Interviewer: The target is UPF0235 protein ENW02_01450, from a Candidatus Woesearchaeota archaeon: MKIVTVKIKPNASETKILSQNENKLEVAVAAPPEQNKANIELLKFLTKHFKSKVKIIRGLHSREKIIKID

The starting binder is a nanobody: QVQLVESGGGLVQSGDSLRLSCTASGRISDLNVVGWYRQAPGKRRELVADINDEGKAEYADSVKGRFTISRDNTKDTVYLQMNSLKPEDTAVYYCNALDFEKHAAYWGKGTQVTVSS

Modelled complex:
Amino acid sequence: MKIVTVKIKPNASETKILSQNENKLEVAVAAPPEQNKANIELLKFLTKHFKSKVKIIRGLHSREKIIKID
Amino acid sequence: QVQLVESGGGLVQSGDSLRLSCTASGRISDLNVVGWYRQAPGKRRELVADINDEGKAEYADSVKGRFTISRDNTKDTVYLQMNSLKPEDTAVYYCNALDFEKHAAYWGKGTQVTVSS
Repeated sequence: MKIVTVKIKPNASETKILSQNENKLEVAVAAPPEQNKANIELLKFLTKHFKSKVKIIRGLHSREKIIKID
Repeated sequence: QVQLVESGGGLVQSGDSLRLSCTASGRISDLNVVGWYRQAPGKRRELVADINDEGKAEYADSVKGRFTISRDNTKDTVYLQMNSLKPEDTAVYYCNALDFEKHAAYWGKGTQVTVSS
């Protein structure tokens, strides 16, 4: 189990990591923020990146999120 | 695949209360976030309130103090208690759910709420 802070930039042309520190990620997300579209894209991306289940535990509607990685 | 069915909409007067229900075809305890969005004519669909699987609720600023979201996992139902209704609350209200593991969002067909002055 790992906890990371993820700051997202939605409406990007592609989903990718912009920067990474020990427990912080900045992620461009290729989806609009409305109606949880960016959240779903982020979860898909992070699941693939970490090869683990991911859960948004805080900041669902915020650009800064706390994410649990199993 | 999860189906969401809303009920409890209707026509009420300003100052009235109304309770919306959303029943899931599966177990809502398996859904990470459940909640309500609304769309007024000519406007974008916007968040009203949601509640996560740990019971933490979030509300749009325009409804804080007037609306309360709750969930009953034994009935697979999410409720929106709407007090002190205003004409500005007039909209179609949609139930929404997120499954983080399946990377899926589910939507109901909506229920109309109309608040007359």

Where do they meet?

Designer: With each chain numbered sequentially, the binder's CDR3 loop covers a hydrophobic patch formed by target I40, L43, I56 and L60. Target K53, K55 and R58 add positive charge nearby, while the nanobody framework reaches target E34, Q35, N36 and H61. All structures and binding outcomes here are computed predictions, not measurements.

Interviewer: How does the first step, E58G/F100Y, fare?

Designer: Binder E58 grazes target H61, while F100, in CDR3, rests against target L43, K55, I56 and L60. Computed binding goes down sharply. Glycine makes no lasting contact, and tyrosine leaves target L60 and hydrogen-bonds to the I56 backbone. Its hydroxyl may suit this greasy patch poorly, though either mutation could be responsible.

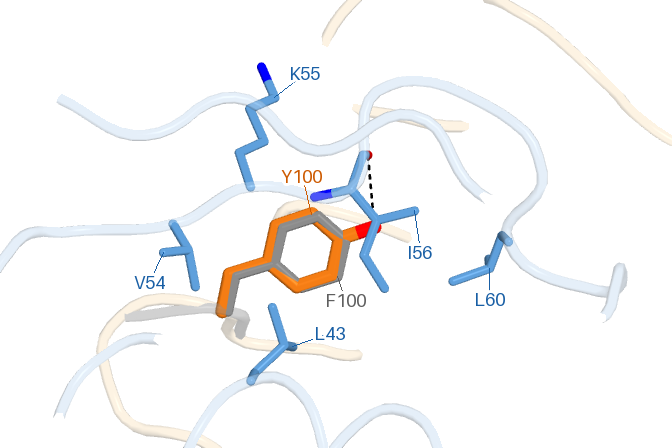
F100Y is shown with the old side chain gray, the new one orange, and target L43, V54, K55, I56 and L60 blue. Here and below, any dashes link polar atoms that lie close in one sampled model; some don't hold up in repeat predictions, and the text doesn't count them.

Interviewer: What about K56R/H103F?

Designer: Binder K56, in CDR2, sits near the like-charged target R58. In CDR3, H103 lies against target L43, K44 and T47, hydrogen-bonding to the last. The pair is expected to enhance affinity and becomes the parent, the design that later steps build on. Arginine now packs against target R58 despite the charge, and phenylalanine covers the same three helix residues without the hydrogen bond. Either the added packing or the less polar ring could help.

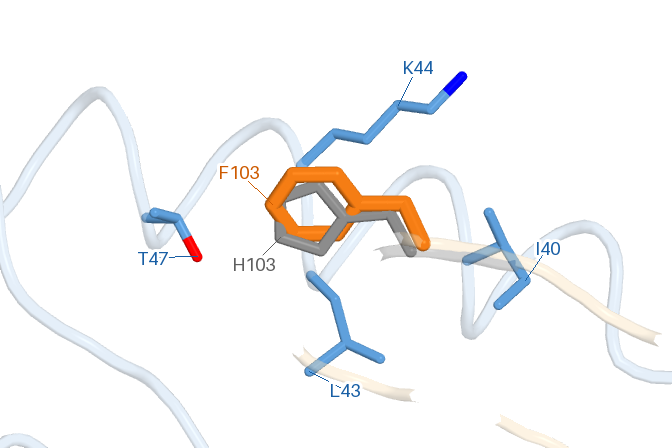
H103F is shown beside target I40, L43, K44 and T47.

Interviewer: And N52F/E54S/L98R?

Designer: In CDR2, N52 brushes target I57 and E54 forms a salt bridge with target K55. In CDR3, L98 contacts target N36 and L60. This variant is predicted to bind far more weakly. Phenylalanine reaches target L60, but serine loses the bridge and arginine makes only glancing contacts. Placing a charge beside the hydrophobic patch may contribute.

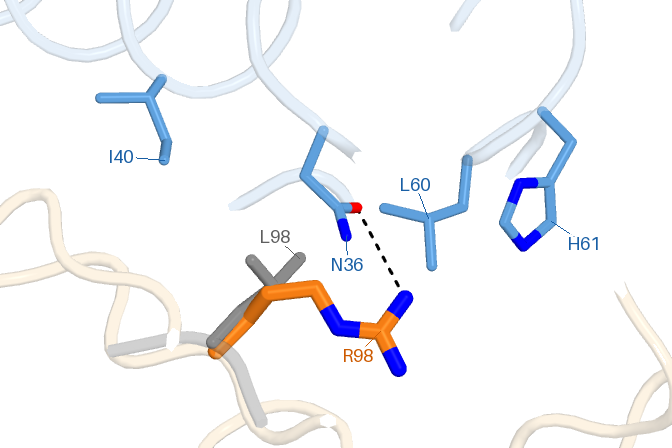
L98R is shown with target N36, I40, L60 and H61.

Interviewer: What does F100S do alone?

Designer: In this parent, the ring touches target L43, K55 and I56. Replacing it is predicted to be very harmful. Serine hardly reaches the surface, suggesting that the patch needs a large nonpolar side chain.

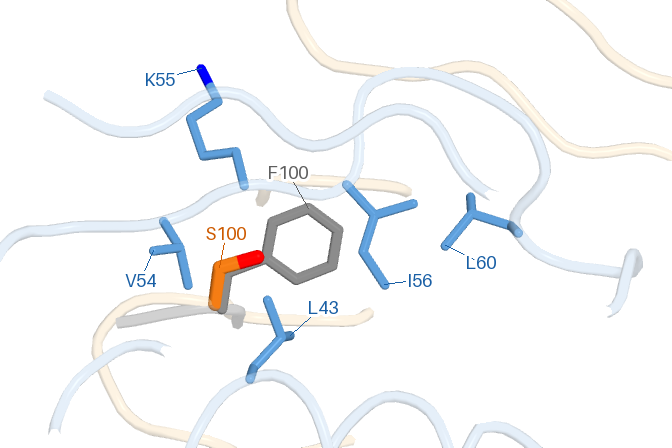
F100S is shown among target L43, V54, K55, I56 and L60.

Interviewer: How about R56D/E58L/A104F?

Designer: Binder R56 leans on target R58, E58 skims target L60 and H61, and A104 grazes target I40. Computed binding falls steeply. Leucine packs against target H61, phenylalanine adds little, and aspartate finds no steady partner despite the opposite charge on target R58. Losing the arginine's packing may matter, but this step cannot isolate it.

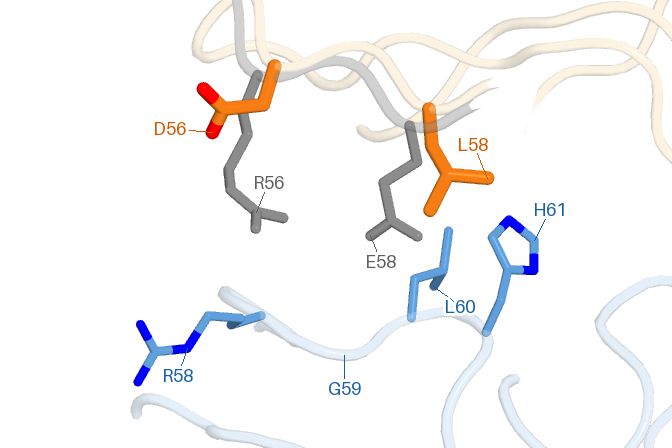
E58L and R56D are shown near target R58, G59, L60 and H61.

Interviewer: What happens with F100I/F103Y?

Designer: Binder F100 covers target L43, K55 and I56, and F103 covers target L43, K44 and T47. Changing both is expected to reduce affinity greatly. No reliable bound arrangement emerges, so there are no new contacts to interpret.

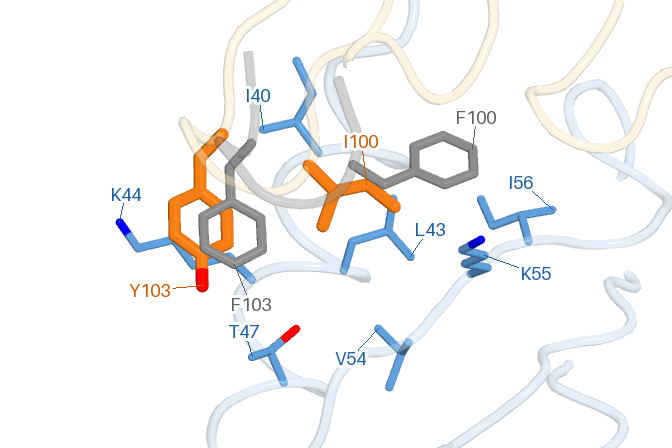
F103Y and F100I are shown with target I40, L43, K44, T47, V54, K55 and I56.

Interviewer: And A104G?

Designer: This CDR3 alanine only brushes target I40. The mutation is predicted to be harmless, with binding about unchanged, and the parent stays. Glycine makes similarly faint contact, so the methyl group probably contributes little.

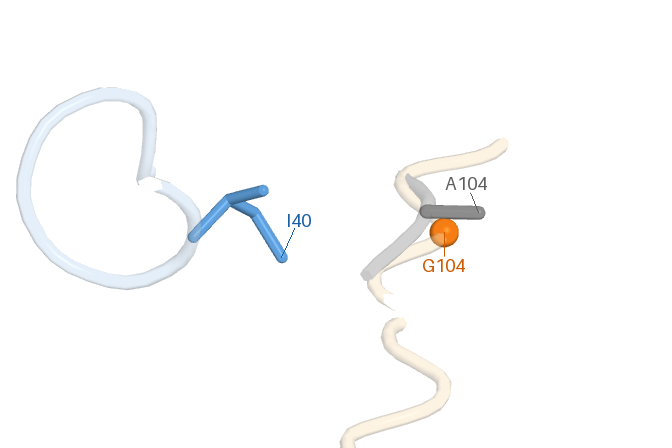
A104G is shown beside target I40.

Interviewer: What comes of N32D/A57I/A104G?

Designer: Binder N32, in CDR1, grazes target K55, A57 has no steady contact, and A104 skims target I40. Computed binding goes up, making this the parent. Aspartate forms a salt bridge with target K55, while the other two add no contacts, and binder F100 regains packing against target L60. The charge pairing is a plausible cause, since A104G alone is neutral, but A57I could act indirectly.

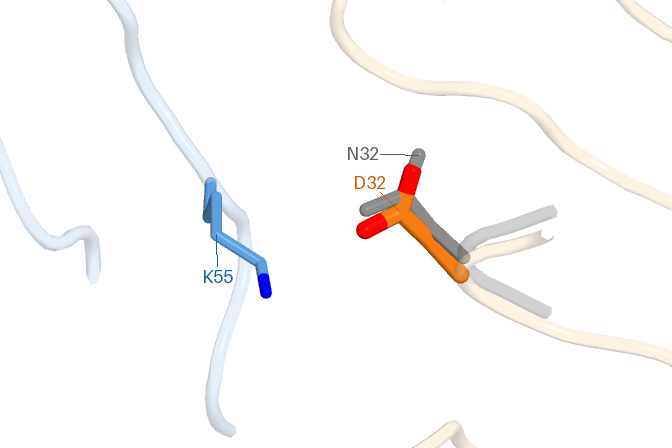
N32D is shown beside target K55.

Interviewer: How does D32K/F100V/F103S compare?

Designer: Binder D32 holds that bridge to target K55, and the two phenylalanines share target L43. The combination is predicted to be very harmful, and its placement on the target is uncertain. Likely reasons are a positive charge facing a lysine and the loss of two broad nonpolar surfaces.

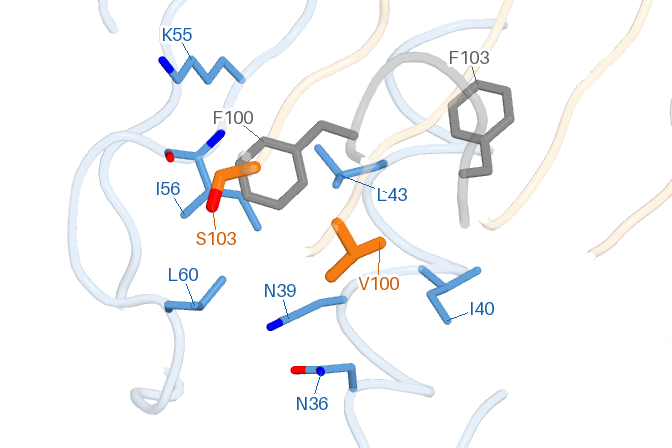
F100V and F103S are shown with target residues including I40, L43, K55, I56 and L60.

Interviewer: And V33F/R56W/F103Q?

Designer: Binder V33, in CDR1, touches target L60, R56 meets target R58, and F103 lies along the target helix. Predicted binding is much weaker, again without a dependable model of the complex. Crowding by the larger rings or lost helix packing could be involved.

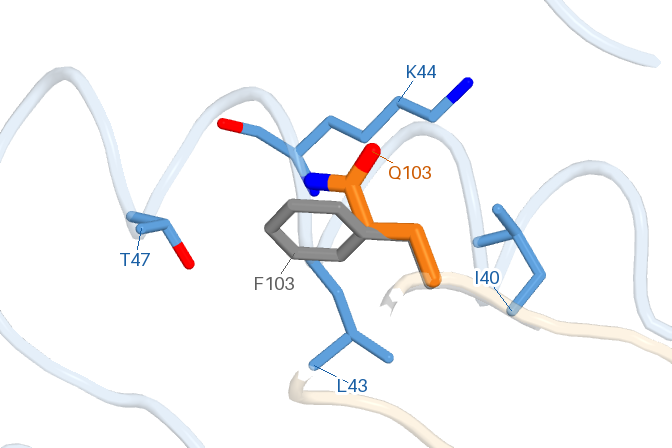
F103Q is shown near target I40, L43, K44 and T47, with the variant laid onto the earlier design's pose.

Interviewer: What about F100A?

Designer: The parent's ring spans target L43, K55, I56 and L60. Trimming it is expected to reduce affinity severely. Alanine keeps only target L43, and binder D32 loses its salt bridge. As with serine, a small side chain seems unable to fill the site, even when it is nonpolar.

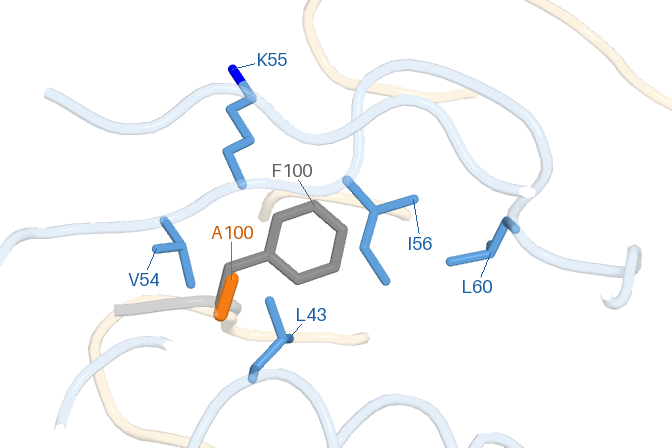
F100A is shown among target L43, V54, K55, I56 and L60.

Interviewer: What does D53Y/F103Y do?

Designer: Binder D53, in CDR2, forms a salt bridge with target K55, while F103 contacts target L43, K44 and T47. Computed binding goes down. Binder Y53 replaces the bridge with packing, and Y103 no longer rests on target T47. Either loss could explain the decline.

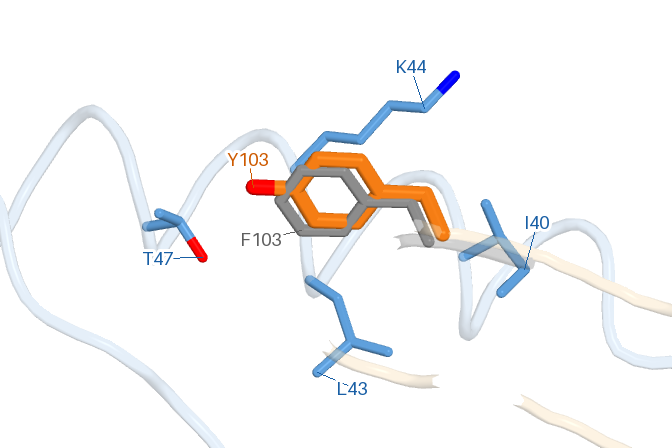
F103Y is shown beside target I40, L43, K44 and T47.

Interviewer: And D50N?

Designer: Binder D50, in CDR2, both hydrogen-bonds to and packs against target H61. The variant is predicted to bind more weakly. Asparagine keeps the hydrogen bond but loses the packing and the charge, though the contacts do not settle why binding suffers.

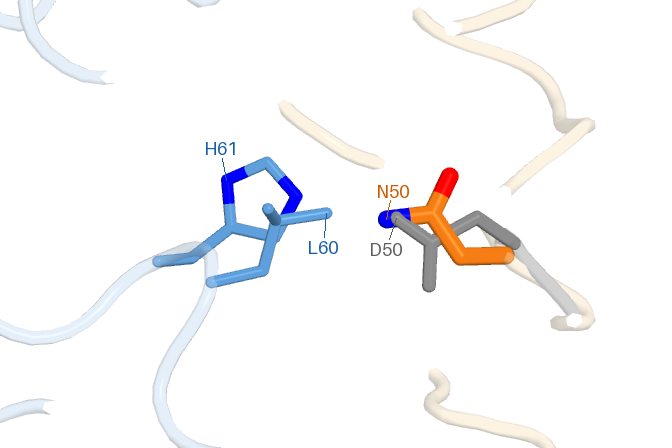
D50N is shown near target L60 and H61.

Interviewer: How does F103Q fare by itself?

Designer: The ring lies across target L43, K44 and T47. This mutation is predicted to be strongly harmful. Glutamine touches target K44 and hydrogen-bonds to T47, but leaves L43. The starting histidine makes that bond while still covering the leucine, so ring packing appears to matter more than the polar contact.

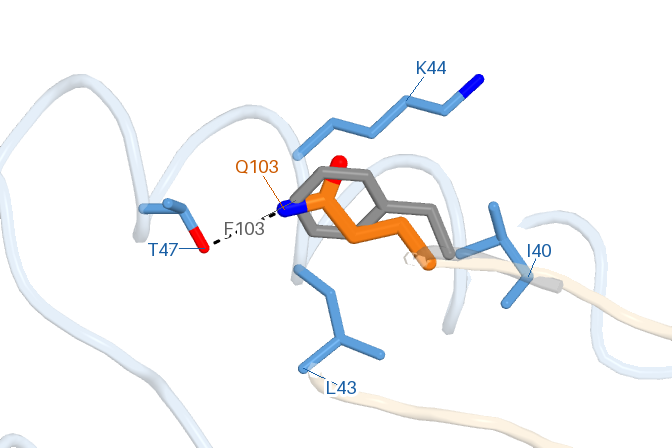
F103Q is shown beside target I40, L43, K44 and T47.

Interviewer: What about A105N?

Designer: Binder A105, in CDR3, makes only slight contact with target I40. The mutation is predicted to be helpful and joins the parent. Asparagine packs against target I40 and hydrogen-bonds to the Q35 backbone. Its extra reach and amide group probably suit this boundary between nonpolar helix surface and polar loop.

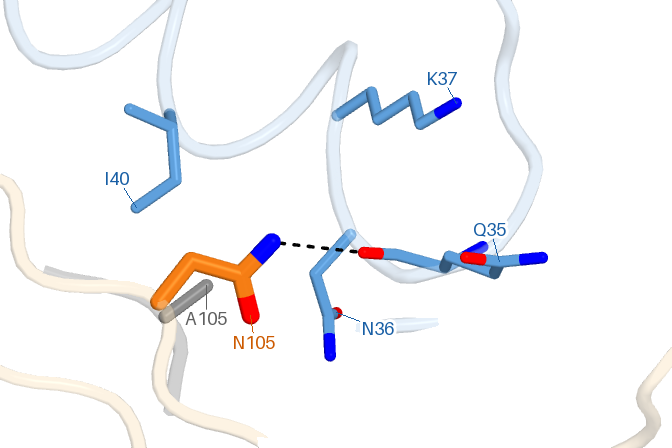
A105N is shown with target Q35, N36, K37 and I40.

Interviewer: And D50T?

Designer: Binder D50 still hydrogen-bonds to target H61. Computed binding stays about level, so the parent is kept. Threonine scarcely reaches the histidine, but binder Y37 now packs against it and hydrogen-bonds to it. That compensation, not seen with asparagine, may explain the difference, and it suggests the charge is dispensable.

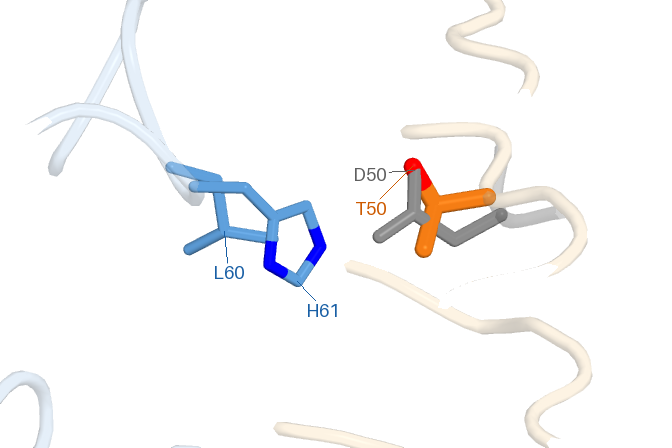
D50T is shown near target L60 and H61.

Interviewer: Which design comes out best overall?

Designer: The one carrying N32D/K56R/A57I/H103F/A104G/A105N, which has a confidently modelled interface and is predicted to bind far more tightly than the start: QVQLVESGGGLVQSGDSLRLSCTASGRISDLDVVGWYRQAPGKRRELVADINDEGRIEYADSVKGRFTISRDNTKDTVYLQMNSLKPEDTAVYYCNALDFEKFGNYWGKGTQVTVSS

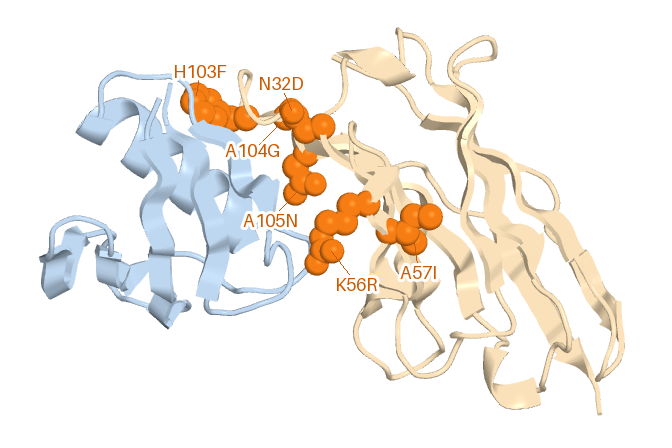
The final complex is shown with the target pale blue, the binder pale orange, and side chains that differ from the start as orange spheres.

Interviewer: What does this target want from a binder?

Designer: The predictions favor phenylalanines at binder positions 100 and 103, both resting on target L43, and an asparagine at 105 to reach target I40 and the Q35 backbone. Single mutations support those choices. With less certainty, because the evidence comes from combinations, they favor aspartates at binder 32 and 53 facing target K55, leucine at binder 98, and arginine at binder 56.

Binder position 104 accepts alanine or glycine, and position 50 does better with aspartate or threonine than with asparagine. Above all, the predictions argue against shrinking the ring at 100 or trading the ring at 103 for a flexible polar side chain, even one that gains a hydrogen bond.